Designing an antibody Fv against a fungal GSKIP domain

The target is a GSKIP domain-containing protein from the Tricholomatineae fungi, and the sequence here may be just one domain of it. The site combines a charged helix and adjoining loop near the N-terminus with a helix and tail at the C-terminus.

Target: MCSSDSPTHFFADELRRALAEQSFGLQTFHITTTENLHAKASATLLEGDEITISLTIRGYSVESNKPTVLSNLDDTVFESVENLLQSVSPKYEMKRHERWVRKLEGLLSVE

Starting Fv: VH: EVQLQQSGPELVQPGASVKISCKTSGYNFTDSDMHWVKQSHGKSLEWIGGIYPKLGLASYKQSFKDKATLTVDKSSSTAYMELNSLTSEDSAVYYCATDKGAYWGQGTLVTVSA VL: DILLTQSPAILSVSPGERVSFSCRASQSVYLSLHWFQQRINGSPRLLIEYADLLASGIPSRFSGSGSGTDFTLTINSVESEDIADYYCQQDDELPHTFGSGTKLEIK

Computed backbone of the complex, before any changes:
């Protein structure tokens, strides 16, 4: 019997999956904390800055590791990792836009 | 329980068309794109295209753009693929699958006989 | 189109052995590489999503690793029910593409 449904791994797996989907817009990331109701990951932005991303039942948040992170994000909880990354990484936003245009062209069957 | 139930095998003559259905249950039909995949005997899997069911928008691999037509019927939670102008090269098993291949249909064998 | 090259074409092993399957992409697919099992007369079955996340209901003897262009699927102790064809697939770019597959056999 597989134990993959354990609550202990749910947030870490979800955080890993969410960041893996956005790996085109990151230099690297790895999970740093796996707890029952809380997971954290360290992510290096395309800008080179390192941030800590936290996931709980309330959503995604940034824990600032550097004084250059905007202070207006200290208490912000994002519903998606995409919104979080758009808020902290202009290079992510540019990459996401480029990929969205390519995806839209495919969905509309444009050549 | 998520299920993708495909229509049964087809034996057809060259030049004909077939329409394969993929009826879904166990999830919200518009929550996932539907993908179609070809598997010729003894060969690997080949992505044909995908359809976003909420808007009915389809994307195709270039080689299938003039061969396949993907549609959906949201009221019956059913996806369709029509293959036209069939030749022996179109003989294969065809699958429907949700995003990332989380769920697959059982496959529909299409045989084009001379 | 992103070419996925799987090697070897055939793996022949005894039960209980550890085996590894290789998939190489012609350009980076980041982590958007997924692994499937297909038993004889069966539909493909998702094993691993996003390089290393075990899919629901898949035994823990299966694992995945890699990123970018080089990916590995591992069965740490092969069982007779694992006899199947194994495929990698990328969905980073359209068109989605599959590798040519690796057949796992019992000696």
């Amino acid at each position: 019997m597989c134990s993959s449904d354990s609550p202990t791994h749910f947030f870490a797996d979800e955080l890993r999956r969410a960041l893996a989907e956005q790996s085109f817009g990151l230099q690297t990331f790895h999970i740093t904390t796996t707890e029952n109701l809380h997971a954290k990951a360290s992510a290096t932005l395309l800008e080179g800055d390192e941030i800590t991303i936290s996931l709980t039942i309330r959503g995604y948040s940034v824990e600032s590791n550097k004084p250059t992170v905007l202070s207006n994000l200290d208490d912000t909880v994002f519903e998606s990792v995409e919104n979080l990354l758009q808020s902290v990484s202009p290079k992510y936003e540019m990459k996401r836009h480029e990929r969205w245009v390519r995806k839209l062209e495919g969905l509309l069957s444009v050549e | 329980e998520v299920q993708l139930q495909q229509s049964g095998p087809e034996l057809v003559q060259p030049g004909a068309s077939v329409k394969i259905s993929c009826k879904t249950s166990g999830y919200n039909f518009t929550d996932s794109d539907m993908h179609w995949v070809k598997q010729s005997h003894g060969k690997s899997l080949e992505w044909i295209g995908g359809i976003y069911p909420k808007l009915g928008l389809a994307s195709y691999k270039q080689s299938f753009k003039d061969k396949a037509t993907l549609t959906v019927d949201k009221s019956s939670s059913t996806a369709y693929m029509e293959l036209n102008s069939l030749t022996s090269e179109d003989s294969a098993v065809y699958y429907c699958a949700t995003d990332k291949g989380a769920y697959w249909g059982q496959g529909t064998l299409v045989t084009v006989s001379a | 189109d992103i070419l996925l090259t799987q090697s070897p074409a055939i793996l022949s092993v005894s039960p209980g052995e550890r085996v590894s399957f290789s998939c190489r992409a012609s350009q980076s697919v980041y982590l958007s590489l997924h692994w499937f099992q297909q038993r004889i007369n069966g539909s493909p079955r998702l094993l691993i999503e996003y390089a290393d996340l075990l899919a629901s209901g898949i035994p823990s003897r299966f694992s995945g690793s890699g990123s970018g262009t080089d990916f590995t699927l591992t069965i740490n102790s092969v069982e007779s029910e694992d006899i199947a064809d194994y495929y990698c697939q990328q969905d980073d770019e359209l068109p989605h593409t599959f590798g040519s597959g690796t057949k796992l056999e019992i000696k």

Every structure and outcome below comes from computation, and none is measured. Numbering runs sequentially along each chain, without an antibody scheme. Binder residues are marked heavy-chain or light-chain, and all others belong to the target.

1. The first design makes two heavy-chain substitutions in CDR-H2: Y to F at position 52 and L to A at position 57. The tyrosine has no consistent partner, while the leucine rests against target L108. If both are applied, predicted binding goes up, and this design becomes the current lead. Both new residues meet target L107, and heavy-chain Y60 picks up V110. Nonpolar packing around L107 plausibly helps, though this design cannot separate the two substitutions.

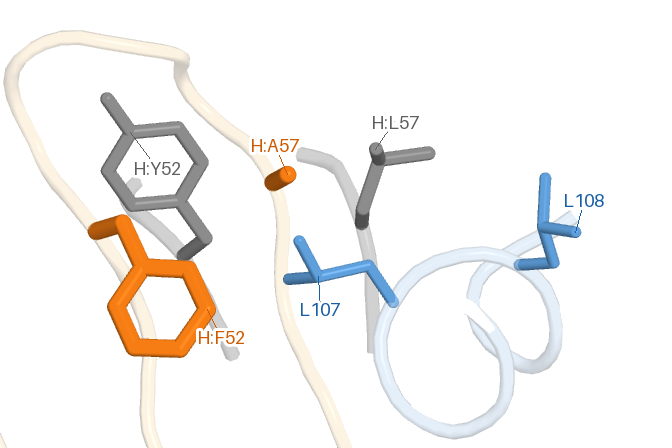
Heavy-chain Y to F at position 52 and L to A at position 57 near target L107 and L108, with old side chains gray, new ones orange and target residues blue. Only one of the repeated predictions is pictured each time, with dashes for its possible hydrogen bonds; the text follows the consensus of the predictions, so the two can differ.

2. This design pairs heavy-chain S to F at position 59 with light-chain Y to D at position 50. The serine touches target G106 and hydrogen-bonds to its backbone. The CDR-L2 tyrosine lies against R17, A20 and E21, with a backbone hydrogen bond to R16. With both in place, the binder is predicted to fall far below the current lead. No reliable complex emerges, so crowding at G106 and lost aromatic packing are only possibilities.

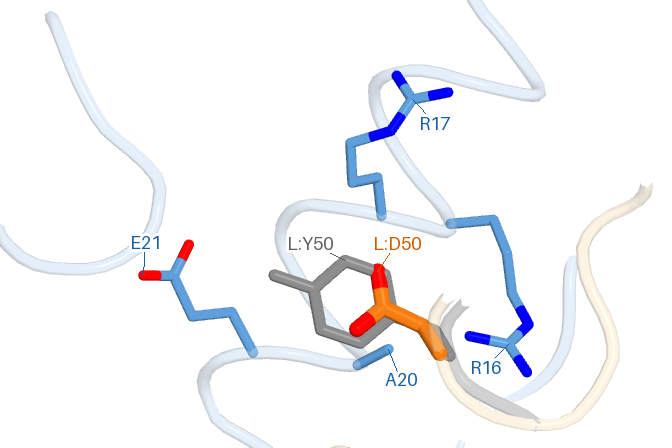
Light-chain Y to D at position 50, overlaid on the earlier pose beside target R16, R17, A20 and E21.

3. Change: heavy-chain A to T at position 58 and light-chain Y to G at position 30. The alanine only grazes target G106, L107 and V110, while the CDR-L1 tyrosine leans on S23 and F24. Predicted hold on the target: far looser. The binding geometry is uncertain. Glycine removes a ring and may loosen the loop, but the threonine could also contribute.

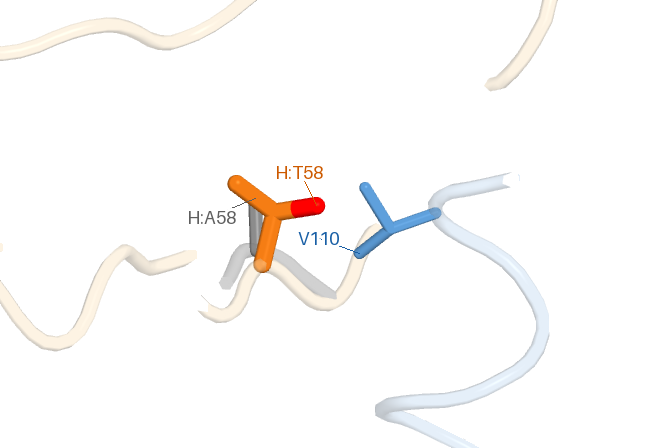
Heavy-chain A to T at position 58, overlaid on the earlier pose near target V110.

4. Light-chain L to F at position 31 replaces a CDR-L1 leucine that sits against target A20, S23 and F29 and makes a backbone hydrogen bond to S23. If it is applied, binding is expected to go down. The ring keeps those neighbors and adds R16, and heavy-chain F52 reaches K103, but the hydrogen bond disappears. The extra bulk may push the loop out of its preferred position.

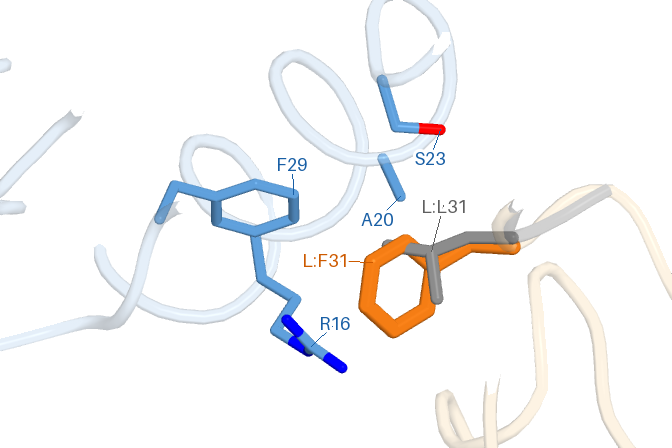
Light-chain L to F at position 31, with target R16, A20, S23 and F29.

5. Light-chain Y to N at position 50 changes only the tyrosine covering target R17, A20 and E21. With asparagine in place, the modelled binder badly underperforms the current lead and cannot be placed with confidence. A small polar amide probably cannot replace a broad ring lying along the helix.

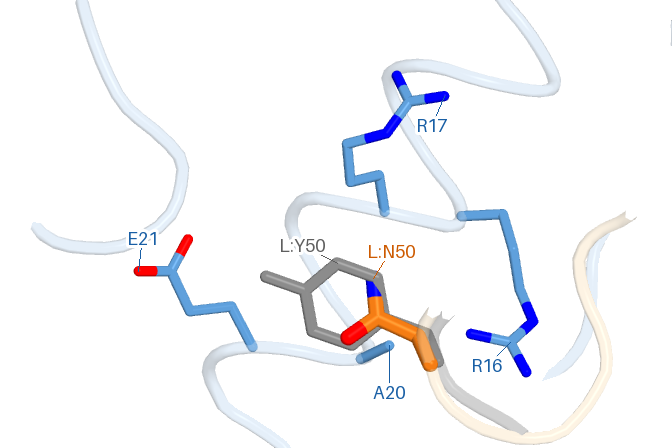
Light-chain Y to N at position 50, overlaid on the earlier pose beside target R16, R17, A20 and E21.

6. Change: light-chain Y to T at position 30 and L to K at position 53. The tyrosine contacts target S23 and F24, and the CDR-L2 leucine contacts R17. Computed hold: far looser. There is no trustworthy structure to inspect. Lysine may be repelled by the nearby arginines, threonine may cover too little surface, or both.

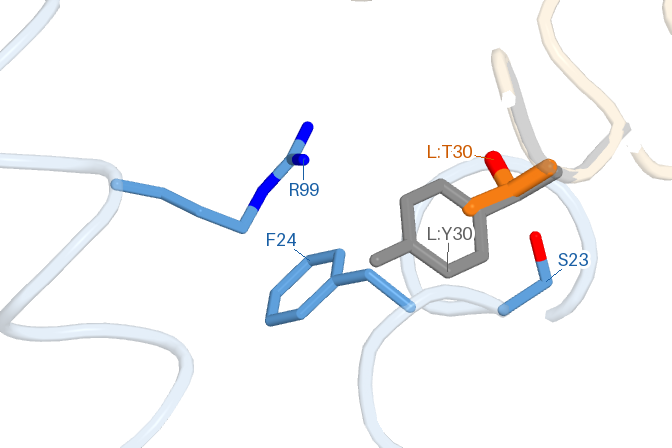
Light-chain Y to T at position 30, overlaid on the earlier pose near target S23, F24 and R99.

7. Light-chain Y to L at position 30 comes with Y to N at position 50, replacing the ring on target S23 and F24 and the ring on R17, A20 and E21. If both are applied, predicted binding drops steeply, with no dependable placement. The asparagine alone causes a large drop in design 5, so this says little about the leucine.

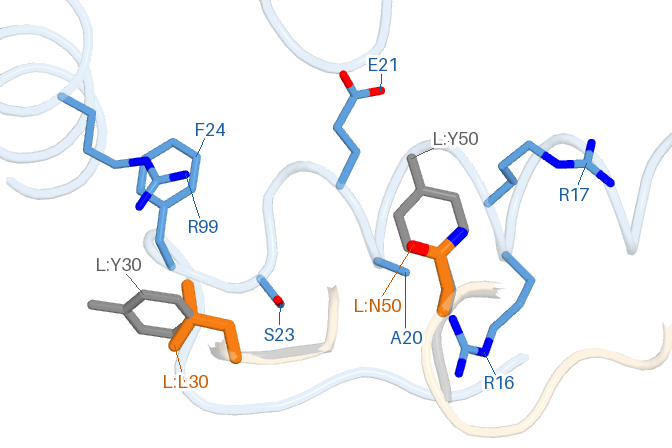
Light-chain Y to L at position 30 and Y to N at position 50, overlaid on the earlier pose near target R17, A20, E21, S23 and F24.

8. Light-chain D to F at position 52 replaces a CDR-L2 aspartate that forms a salt bridge with target R16. With phenylalanine there, the binder is predicted to trail the current lead by a wide margin. Its new contacts are uncertain, but losing the charge pair is a likely cause.

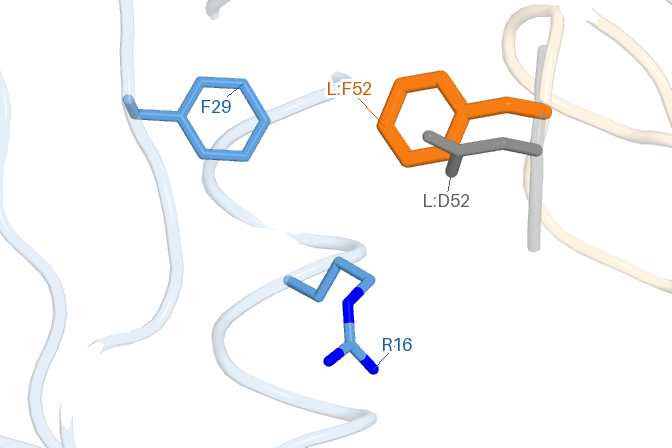
Light-chain D to F at position 52, with target R16 and F29.

9. Change: light-chain D to P at position 52, again replacing the partner of target R16. Predicted hold: far looser, with no convincing bound arrangement. Proline may strain the backbone, but two very different uncharged replacements faring alike points toward the missing salt bridge.

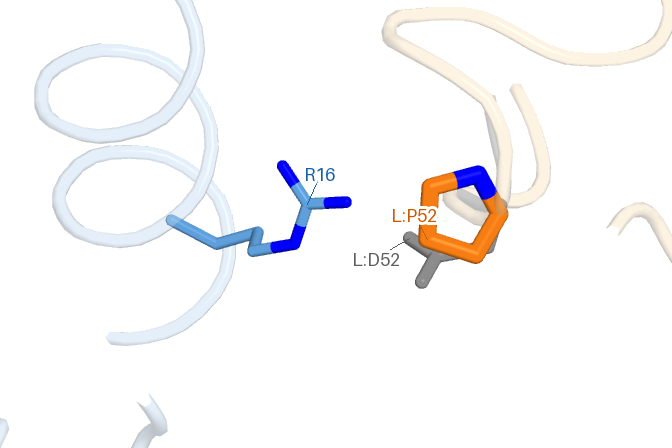
Light-chain D to P at position 52, overlaid on the earlier pose beside target R16.

10. Light-chain Y to I at position 50 puts a branched hydrocarbon where the ring meets target R17, A20 and E21. If it is applied, computed binding goes down sharply, and the complex is unresolved. Taken with the asparagine result, this suggests that the tyrosine's size and flat shape matter more than hydrophobicity alone.

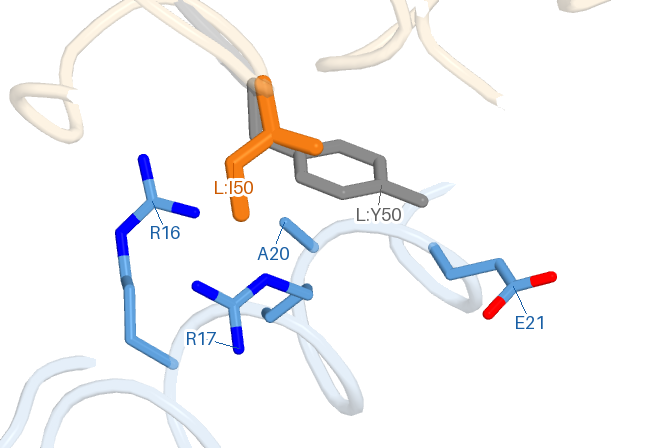
Light-chain Y to I at position 50, overlaid on the earlier pose beside target R16, R17, A20 and E21.

11. Heavy-chain A to L at position 58 enlarges the CDR-H2 residue that brushes target G106, L107 and V110. With leucine in place, the binder is predicted to outbind the current lead, and replaces it. The leucine nestles against L108 and V110, and its backbone hydrogen-bonds to that of L108. Heavy-chain G56 pairs similarly with V110, while heavy-chain Y60 shifts from V110 to L108. The larger nonpolar side chain probably holds the target's tail where the two backbones can pair.

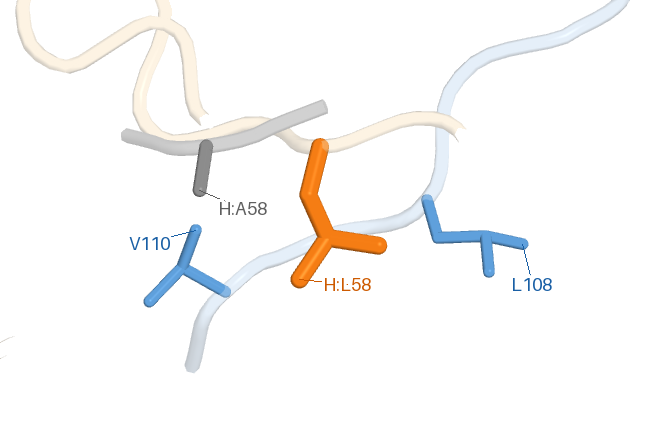
Heavy-chain A to L at position 58, with target L108 and V110.

12. Change: heavy-chain A to L at position 57, restoring the original residue where alanine touches target L107. Predicted hold: neither appreciably tighter nor looser, so alanine stays. Leucine contacts the same residue, and its bulk seems to add little. This hints that heavy-chain F52 drives the gain in design 1, although the neighboring position now differs.

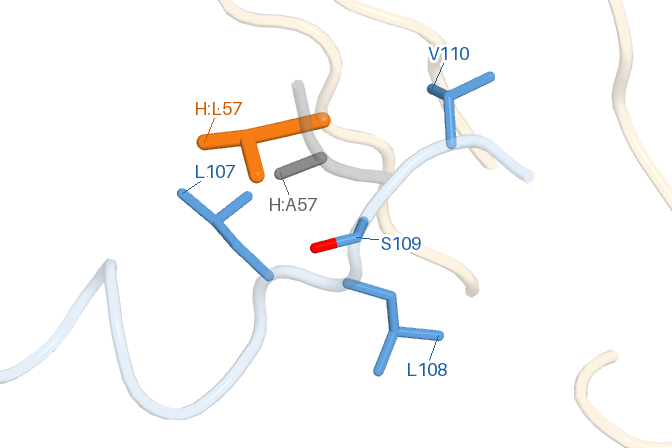
Heavy-chain A to L at position 57, with target L107, L108, S109 and V110.

13. Heavy-chain S to G at position 59 accompanies light-chain Y to N at position 30. The serine now only skims target G106 and L107, and the tyrosine still lies on S23 and F24. If both are applied, binding is expected to go down. Both new residues keep the same partners, so the contacts do not explain the loss.

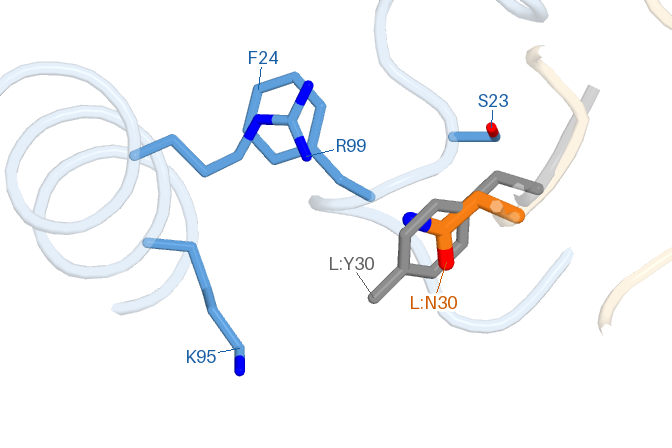
Light-chain Y to N at position 30, with target S23, F24, K95 and R99.

14. Light-chain L to S at position 53 shortens a side chain that now rests on target D13 and R17. With serine in place, the modelled binder falls far short of the current lead and has no well-defined position. Leucine likely covers the nonpolar stems of these charged residues, which a small hydroxyl side chain would do poorly.

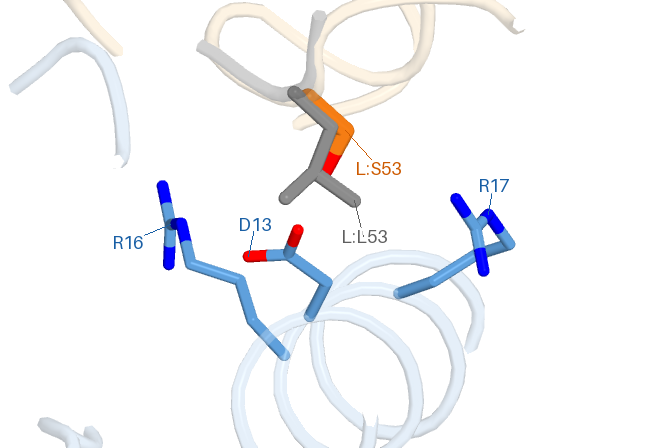
Light-chain L to S at position 53, overlaid on the earlier pose near target D13, R16 and R17.

15. Change: light-chain S to H at position 32, a CDR-L1 residue with no lasting target contact. Predicted hold: tighter, making this the current lead. Histidine lies against target E21 and hydrogen-bonds to its backbone, while light-chain Y30 gains a hydrogen bond to K95. The polar ring seems to span a gap that serine cannot.

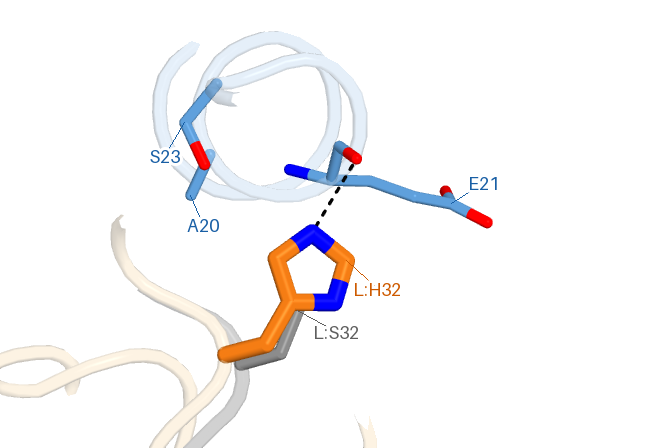
Light-chain S to H at position 32, with target A20, E21 and S23.

Design 15 is the best overall, with a confidently modelled interface and predicted binding far above the start. It carries heavy-chain F52, A57 and L58 and light-chain H32.

Final Fv: VH: EVQLQQSGPELVQPGASVKISCKTSGYNFTDSDMHWVKQSHGKSLEWIGGIFPKLGALSYKQSFKDKATLTVDKSSSTAYMELNSLTSEDSAVYYCATDKGAYWGQGTLVTVSA VL: DILLTQSPAILSVSPGERVSFSCRASQSVYLHLHWFQQRINGSPRLLIEYADLLASGIPSRFSGSGSGTDFTLTINSVESEDIADYYCQQDDELPHTFGSGTKLEIK

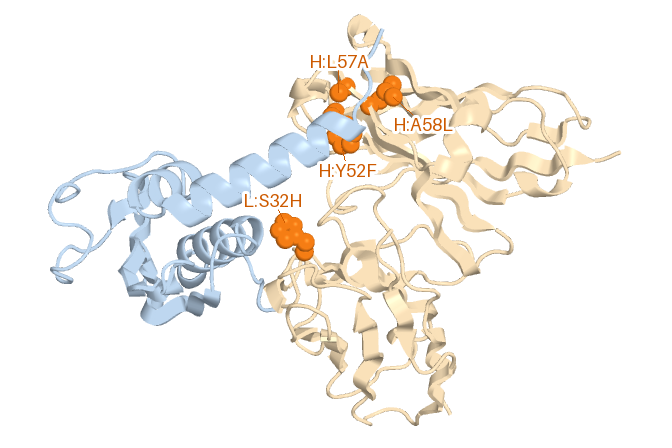
The final complex, with the target pale blue, the binder pale orange and side chains that differ from the start as orange spheres.

Along the target's N-terminal helix, the predictions favor a tyrosine at light-chain position 50, an acid at 52 facing target R16, and a leucine at 53 over D13 and R17. Light-chain E49 and D92 also form salt bridges, with R17 and R99, but are untested. In CDR-L1, the predictions prefer light-chain L31 and a longer hydrogen-bonding residue like light-chain H32. Keeping light-chain Y30 is prudent, although it is never changed alone.

At the target's tail, they favor nonpolar CDR-H2 side chains against L107, L108 and V110, most clearly heavy-chain L58 and probably heavy-chain F52. Heavy-chain position 57 accepts alanine or leucine. The things to avoid are shrinking light-chain Y50 or L53, removing the charge of light-chain D52, and putting a bulky ring in place of light-chain L31.